# Reading the interface between a minibinder and a tRNA methyltransferase

Target, tRNA (guanine-N1)-methyltransferase: MRNKVYLSLVHYPVYNRNKDIVCTSVTNFDIHDISRSCGTYEIKGYRLVVPVDAQKKLTERIIAYWQDGTGGQYNKDREQAFKVTDVAESIEDVVKEIEKIEGQKPLIITTSARTFNNSISYKDLSKQIFEDDKPYLLLFGTGWGLTDEVMAMSDYILEPIRANSKYNHLSVRAAVAIILDRLFGEN

Starting binder, 69 residues: QSKEEIKEFAKEAKEIMKLIKKELKNNLMAKDDQKEFVKNALSFLLELAKGKGVSKELALKIMKYFMKQ

The two are predicted to dock like this:
């Protein structure tokens, strides 16, 4: 199945524990595990959104190593996953990039651990993506989540992951894998 | 381990250590996030050394050299 789905991991702007707006550090899990998940579910582009120059430049060097460099020669599966992976300075830059590639602005889908009255279900979102010909951008927050400003950018808010338990502290890489499988996995 | 691969590793180690120094001066990032950046940068250099056939011992010496500059 081919679709026009993009994914951004947002390091800025996000909340910290105290609800301050911060930039989080890019981790190796963010780079490697999420790139592999995106490759597995045929995400057309994966963008780590981080404006801090040192973070961006280190991330770019790591991606280049696995994409084209010695890492890619070492591990062809990882090279394949990294073909779609890059860094962006802002969500707005990702939207502009997608518009250039696809010929129209993407529908923006935010994710959150909170419940919203207007949340779209996994089933309904998956059906909509399959049936229409529009590009989509899935936004995942690091830290303590996407800011209210980012949530307000969305066309849809995806319902949270429910596992019928009191514990709800998934890492973002796990949340990405679960959500991608609920949307695009074999049923 | 070839002299060319050692030179290539040293060049990358120098550049990564510049990024570490830049991040540690960055007032916009929390201290724990700066520590995570340093860990990620050093881990990347060790992976690069492995890929280039540079021994871990030599890689650590080169990394320490550029950290002190």

The site combines the target's C23–T27 loop with a helical stretch from D53 to W66, where nonpolar L58 and I62 lie beside positively charged K57 and R61. The binder meets it with helix 1, helix 2 and their connecting loop. All structures and outcomes here come from prediction, not experiment.

## L19M and F44L

Against the starting design, L19M with F44L is predicted to bind far more weakly. In helix 1, methionine lets go of target L58. In helix 2, leucine gives up the ring's contact with target Y65 and reaches N28 and I31, and the pose shifts.

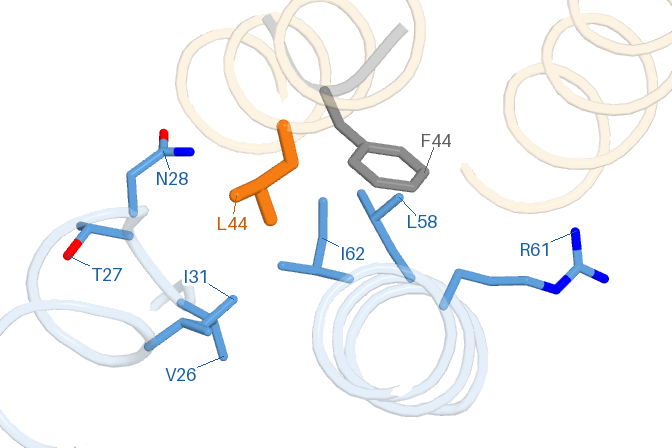
F44L near target N28, I31 and I62, with the old side chain gray, the new orange and target residues blue. Only one of the repeated predictions is pictured each time, with dashes for its possible hydrogen bonds; the text goes by what most predictions agree on, which may be fewer bonds.

## E12R and N26Y

With E12R and N26Y, the modelled binder appears to hold much less tightly. Arginine replaces a salt bridge to target R61 with like charges, a plausible penalty. The loop tyrosine finds no steady partner.

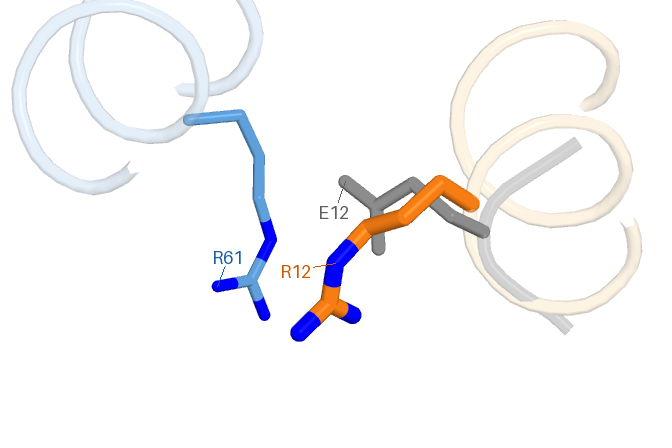
E12R beside target R61.

## K22E and N40L

Variant K22E/N40L shows a predicted gain in affinity and becomes the running best. Leucine trades a hydrogen bond to target V26's backbone for packing against V26, N28, L58 and I62. Covering this largely nonpolar patch may outweigh the change at binder position 22, where a salt bridge to target D53 becomes a like-charge pairing.

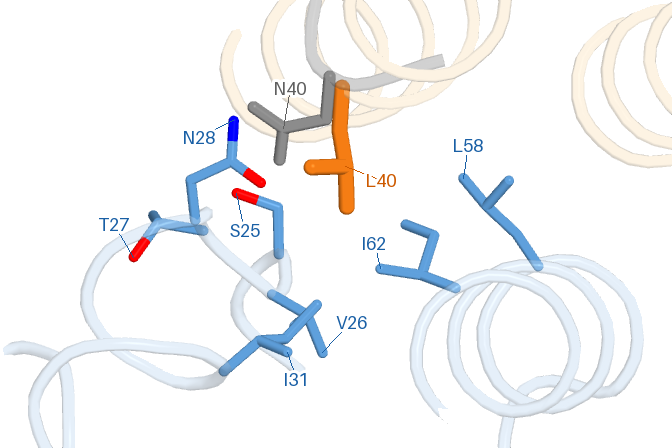
N40L among target V26, N28, L58 and I62.

## E23V and F44Y

On this prediction, E23V and F44Y would strengthen binding, and both are carried forward. Tyrosine keeps the ring's contacts with target R61, I62 and Y65 and adds L58, while valine, like the glutamate before it, only grazes the target. Binder L28 also gains a backbone hydrogen bond with target C23, so the benefit could come from several places.

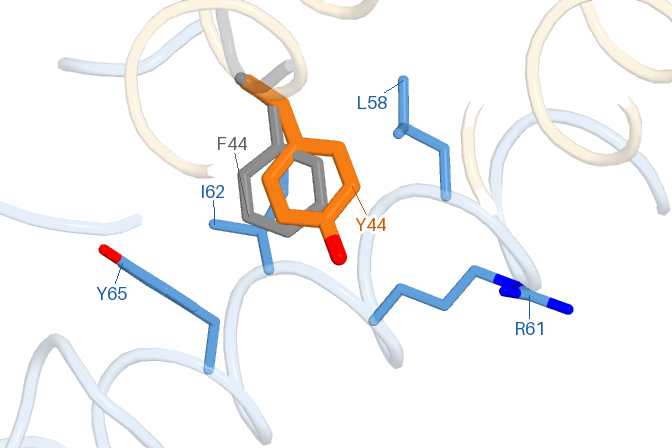
F44Y against target L58, R61, I62 and Y65.

## D33L and A41Y

Following D33L and A41Y, expected binding is far weaker, with no reliable placement of the binder. Leucine cannot reproduce aspartate's hydrogen bond to target S25's backbone, and tyrosine may be too large where alanine just brushed target L58.

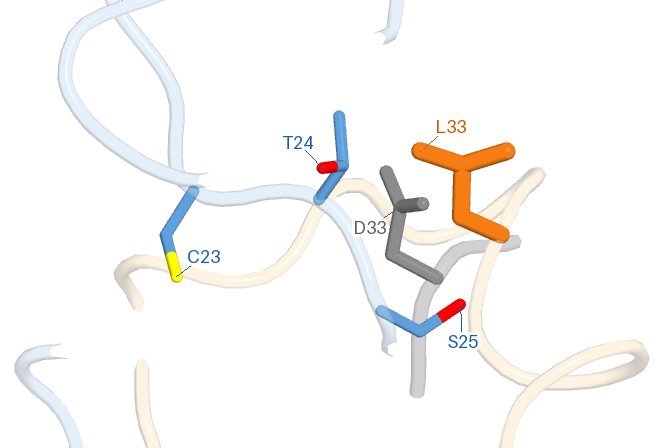
D33L by target C23, T24 and S25.

## L28M and L48I

The L28M/L48I variant is predicted to bind about as well as the running best, which stays. Both changes are conservative: methionine preserves the contact with target Y12 and the backbone bond to C23, and isoleucine still rests on target Y65.

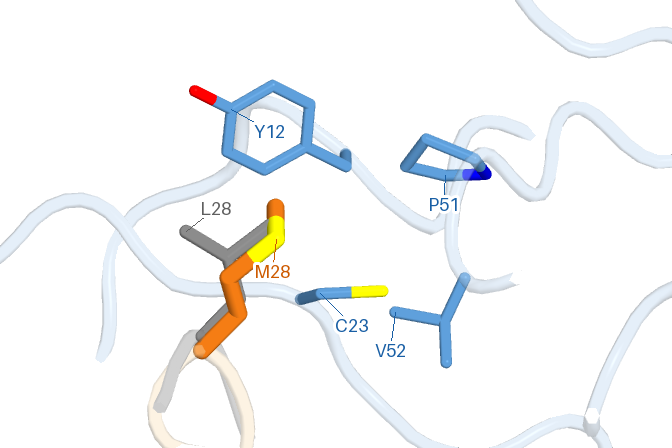
L28M near target Y12 and C23.

## M29Q and L48W

Compared with the running best, M29Q with L48W is computed to be weaker. Glutamine hydrogen-bonds to the backbone of target C23 and T24 but loses methionine's packing on S25 and Q55, and binder L28's backbone bond disappears. The new bonds may not repay those losses. Tryptophan keeps the contact with target Y65.

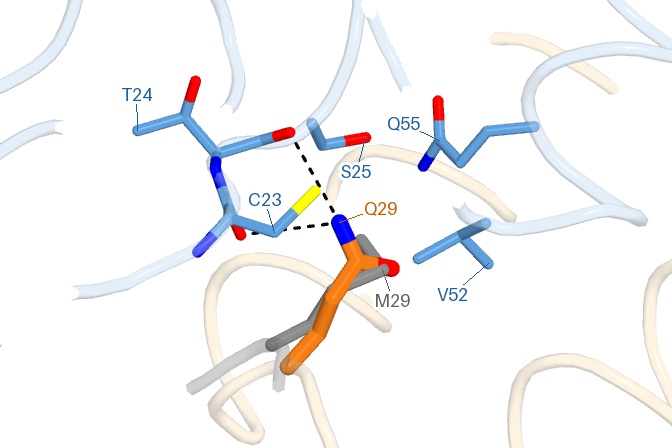
M29Q among target C23, T24, S25 and Q55.

## E36D and L40S

With E36D and L40S, the binder appears to bind less tightly in the model. Binder position 36 is peripheral either way. Serine only skims the patch around target V26 and L58 that leucine covered, making lost packing the likelier cause.

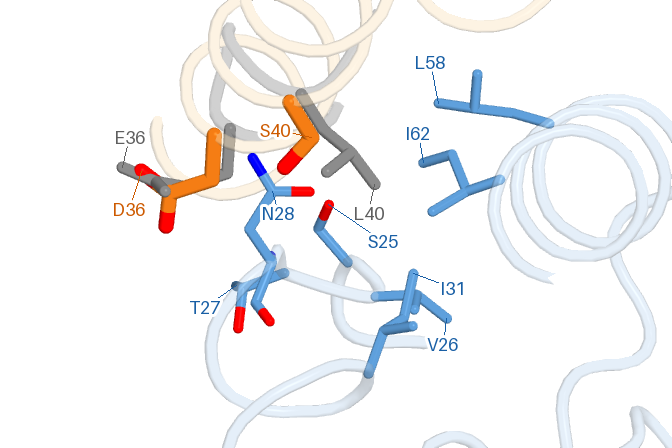
L40S and E36D near target S25, V26, T27 and L58.

## E12R and E15G

Variant E12R/E15G brings a large predicted loss in affinity and no dependable pose. Arginine again removes the acidic partner of target R61, and glycine, replacing a glutamate that hardly reached R61, may loosen helix 1.

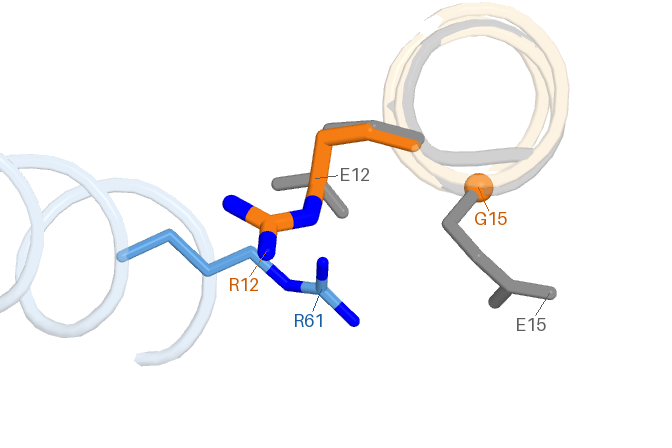
E12R and E15G near target R61, with the variant laid onto the earlier design's pose.

## E15S and V23Q

On this prediction, E15S and V23Q would weaken binding. Serine gains a hydrogen bond to target R61 and glutamine stays marginal, so these contacts explain little. The cost may lie in the binder's loop, which releases target Y12 and loses its backbone bond to C23.

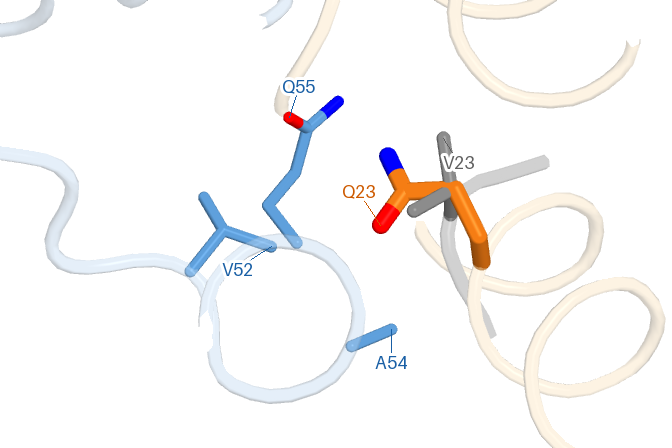
V23Q near target V52, A54 and Q55.

## E47L and L48F

Following E47L and L48F, the binder is expected to bind much as before, and the running best stands. Leucine still packs against target Y65 and W66, though the backbone bond to Y65 goes, and phenylalanine only brushes Y65. This part of helix 2 seems forgiving.

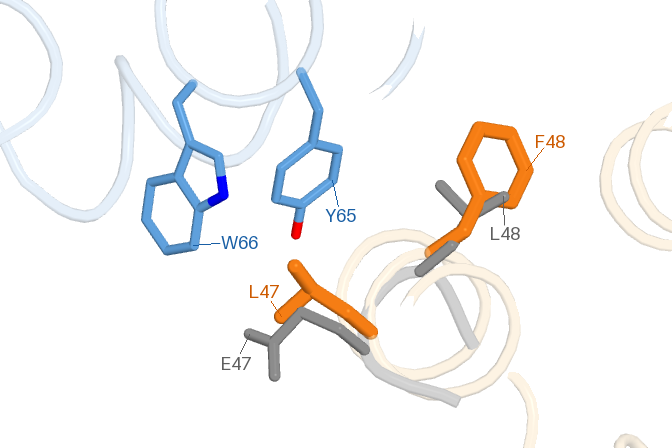
E47L and L48F beside target Y65 and W66.

## D33E and E47N

The D33E/E47N variant is about level with the running best in predicted binding and is not kept. The longer acid still accepts a hydrogen bond from target S25's backbone. Asparagine retains the backbone bond to target Y65 but sheds the packing on Y65 and W66.

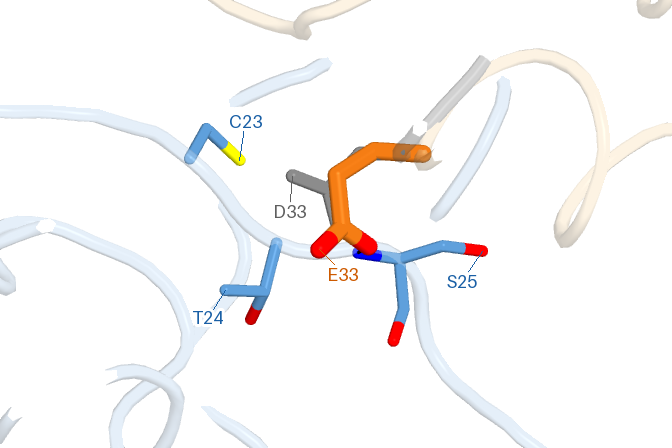
D33E by target T24 and S25.

## L28K and A41K

Against the running best, L28K with A41K is predicted to be far weaker, and no trustworthy pose emerges. One lysine replaces the leucine against target Y12, and the other puts bulk and charge near target L58. Either could be disruptive, though both mutants that enlarge binder A41 lose a clear pose.

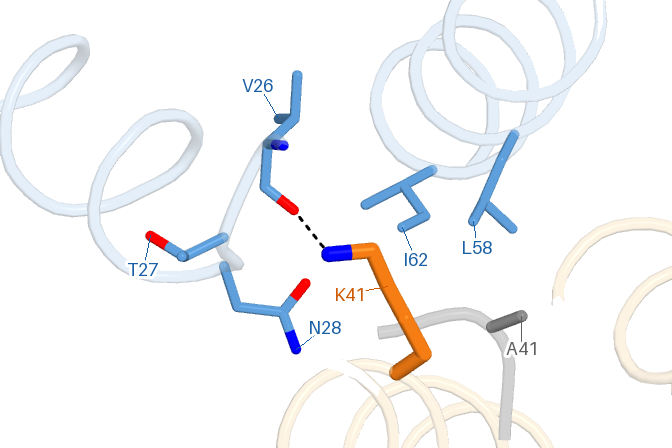
A41K near target L58 and I62.

## E47D and G51S

With E47D and G51S, modelled binding appears about as tight, leaving the running best unchanged. Aspartate holds target Y65 but loses W66. Serine adds packing and a hydrogen bond to Y65 that glycine lacked, with no evident net benefit.

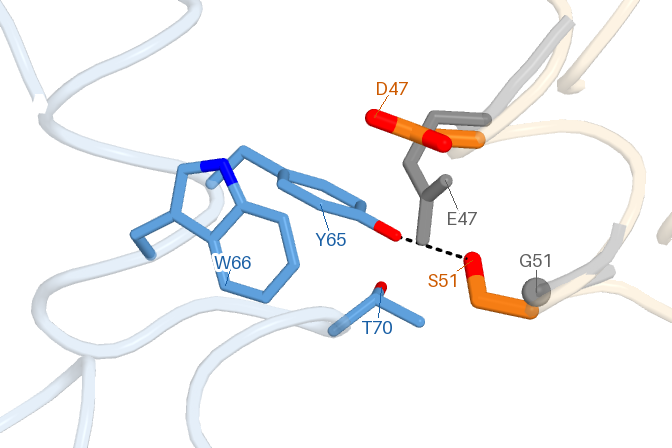
E47D and G51S near target Y65 and W66.

## L19F and E22Y

Variant L19F/E22Y shows a large loss in computed affinity. Phenylalanine keeps leucine's contacts and adds target R61, while tyrosine scarcely reaches target A54. The binder's loop loses contacts with target Y12, C23 and V52, suggesting that the added bulk unsettles the fit.

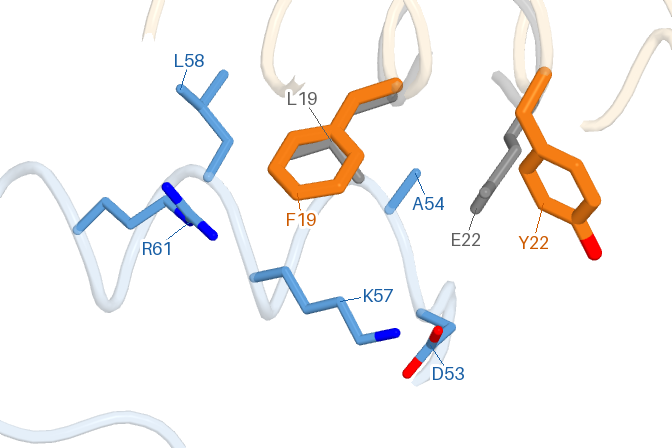
L19F and E22Y facing target A54, K57, L58 and R61.

## L28Y and Y44E

On this prediction, L28Y and Y44E would make binding much weaker. The loop tyrosine exchanges target Y12 and the C23 backbone bond for V52. Of the ring's partners, glutamate keeps only target I62 and forms no salt bridge with R61, so a charge seems a poor substitute here.

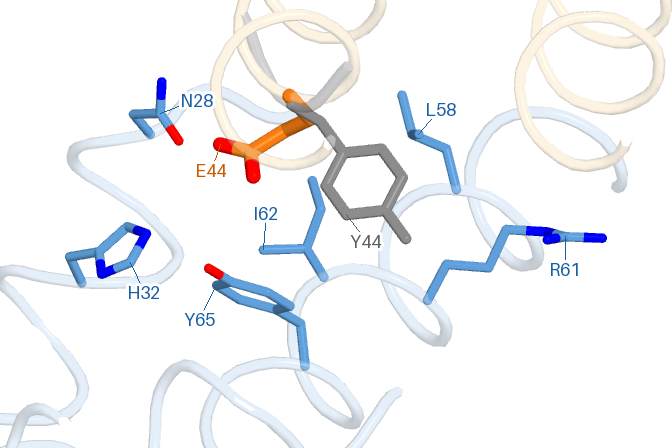
Y44E near target L58, R61, I62 and Y65.

## N26K and Y44R

Following N26K and Y44R, predicted binding falls sharply. Lysine abandons target V52, and the binder's loop loses its hold on Y12 and C23. Arginine still packs on target L58, I62 and Y65 but no longer on R61, whose positive charge may repel it.

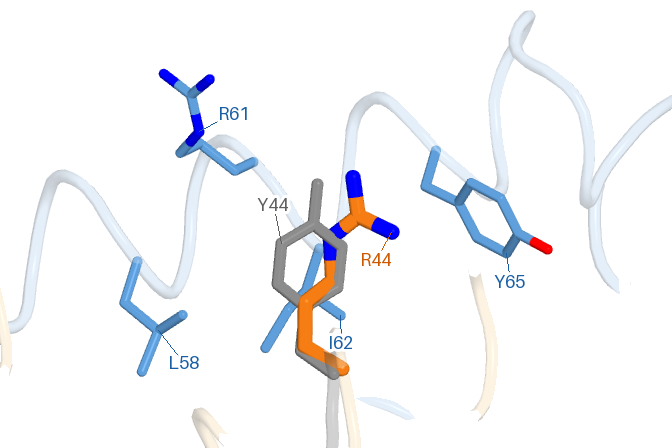
Y44R among target L58, R61, I62 and Y65.

## E22R and D33E

The E22R/D33E variant is predicted to bind much like the running best, which is retained. Arginine restores a salt bridge to target D53 but sits near positively charged K57, and the effects may cancel. Glutamate again preserves the bond to target S25's backbone.

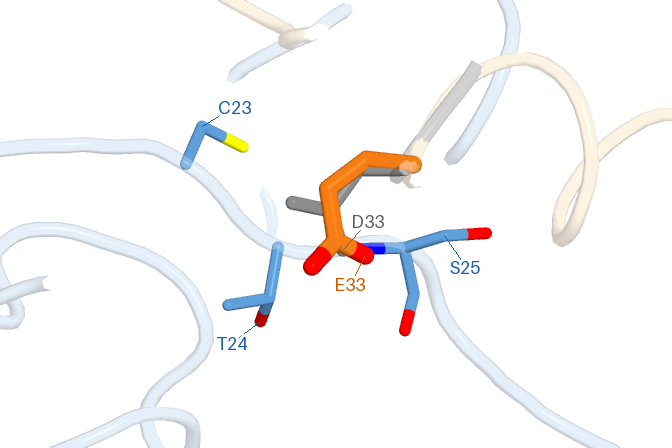
D33E next to target C23, T24 and S25.

## What this target wants

The best design overall carries K22E, E23V, N40L and F44Y. It is predicted to bind more strongly than the start, with a confidently modelled interface.

Final binder: QSKEEIKEFAKEAKEIMKLIKEVLKNNLMAKDDQKEFVKLALSYLLELAKGKGVSKELALKIMKYFMKQ

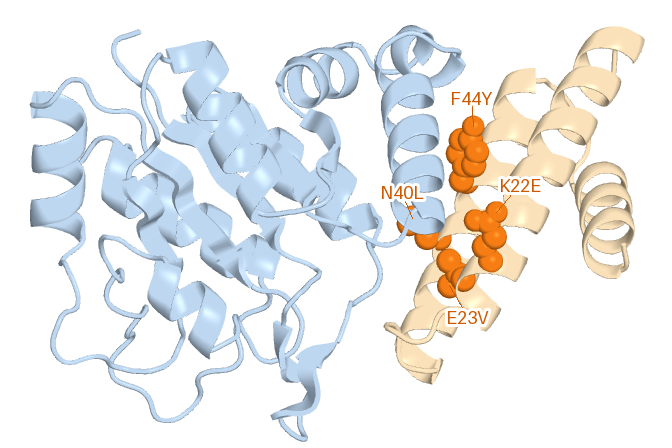
The final complex, with the target pale blue, the binder pale orange and side chains that differ from the start as orange spheres.

Because the changes came in pairs, individual preferences are inferences. The predictions favor a nonpolar center on the binder: leucine at 40 and an aromatic ring at 44, tyrosine in the best design, covering target L58 and I62. Binder L19 and the untested F37 also pack on L58.

Around that center, they favor an acid at binder position 12 for target R61 and either acid at 33 for the S25 backbone. The binder's loop does best with asparagine at 26, leucine or methionine at 28 and methionine at 29, holding target Y12, C23 and V52. Binder position 22 accepts either charge, and 47, 48 and 51 tolerate modest changes.

The predictions argue against arginine at binder position 12, a small polar residue at 40, bulk at 41, loss of the ring at 44, and rings at 19 and 22 together. Extra hydrogen bonds bring no net predicted gain in these mutants, whereas the improved designs both extend packing over the target's nonpolar patch.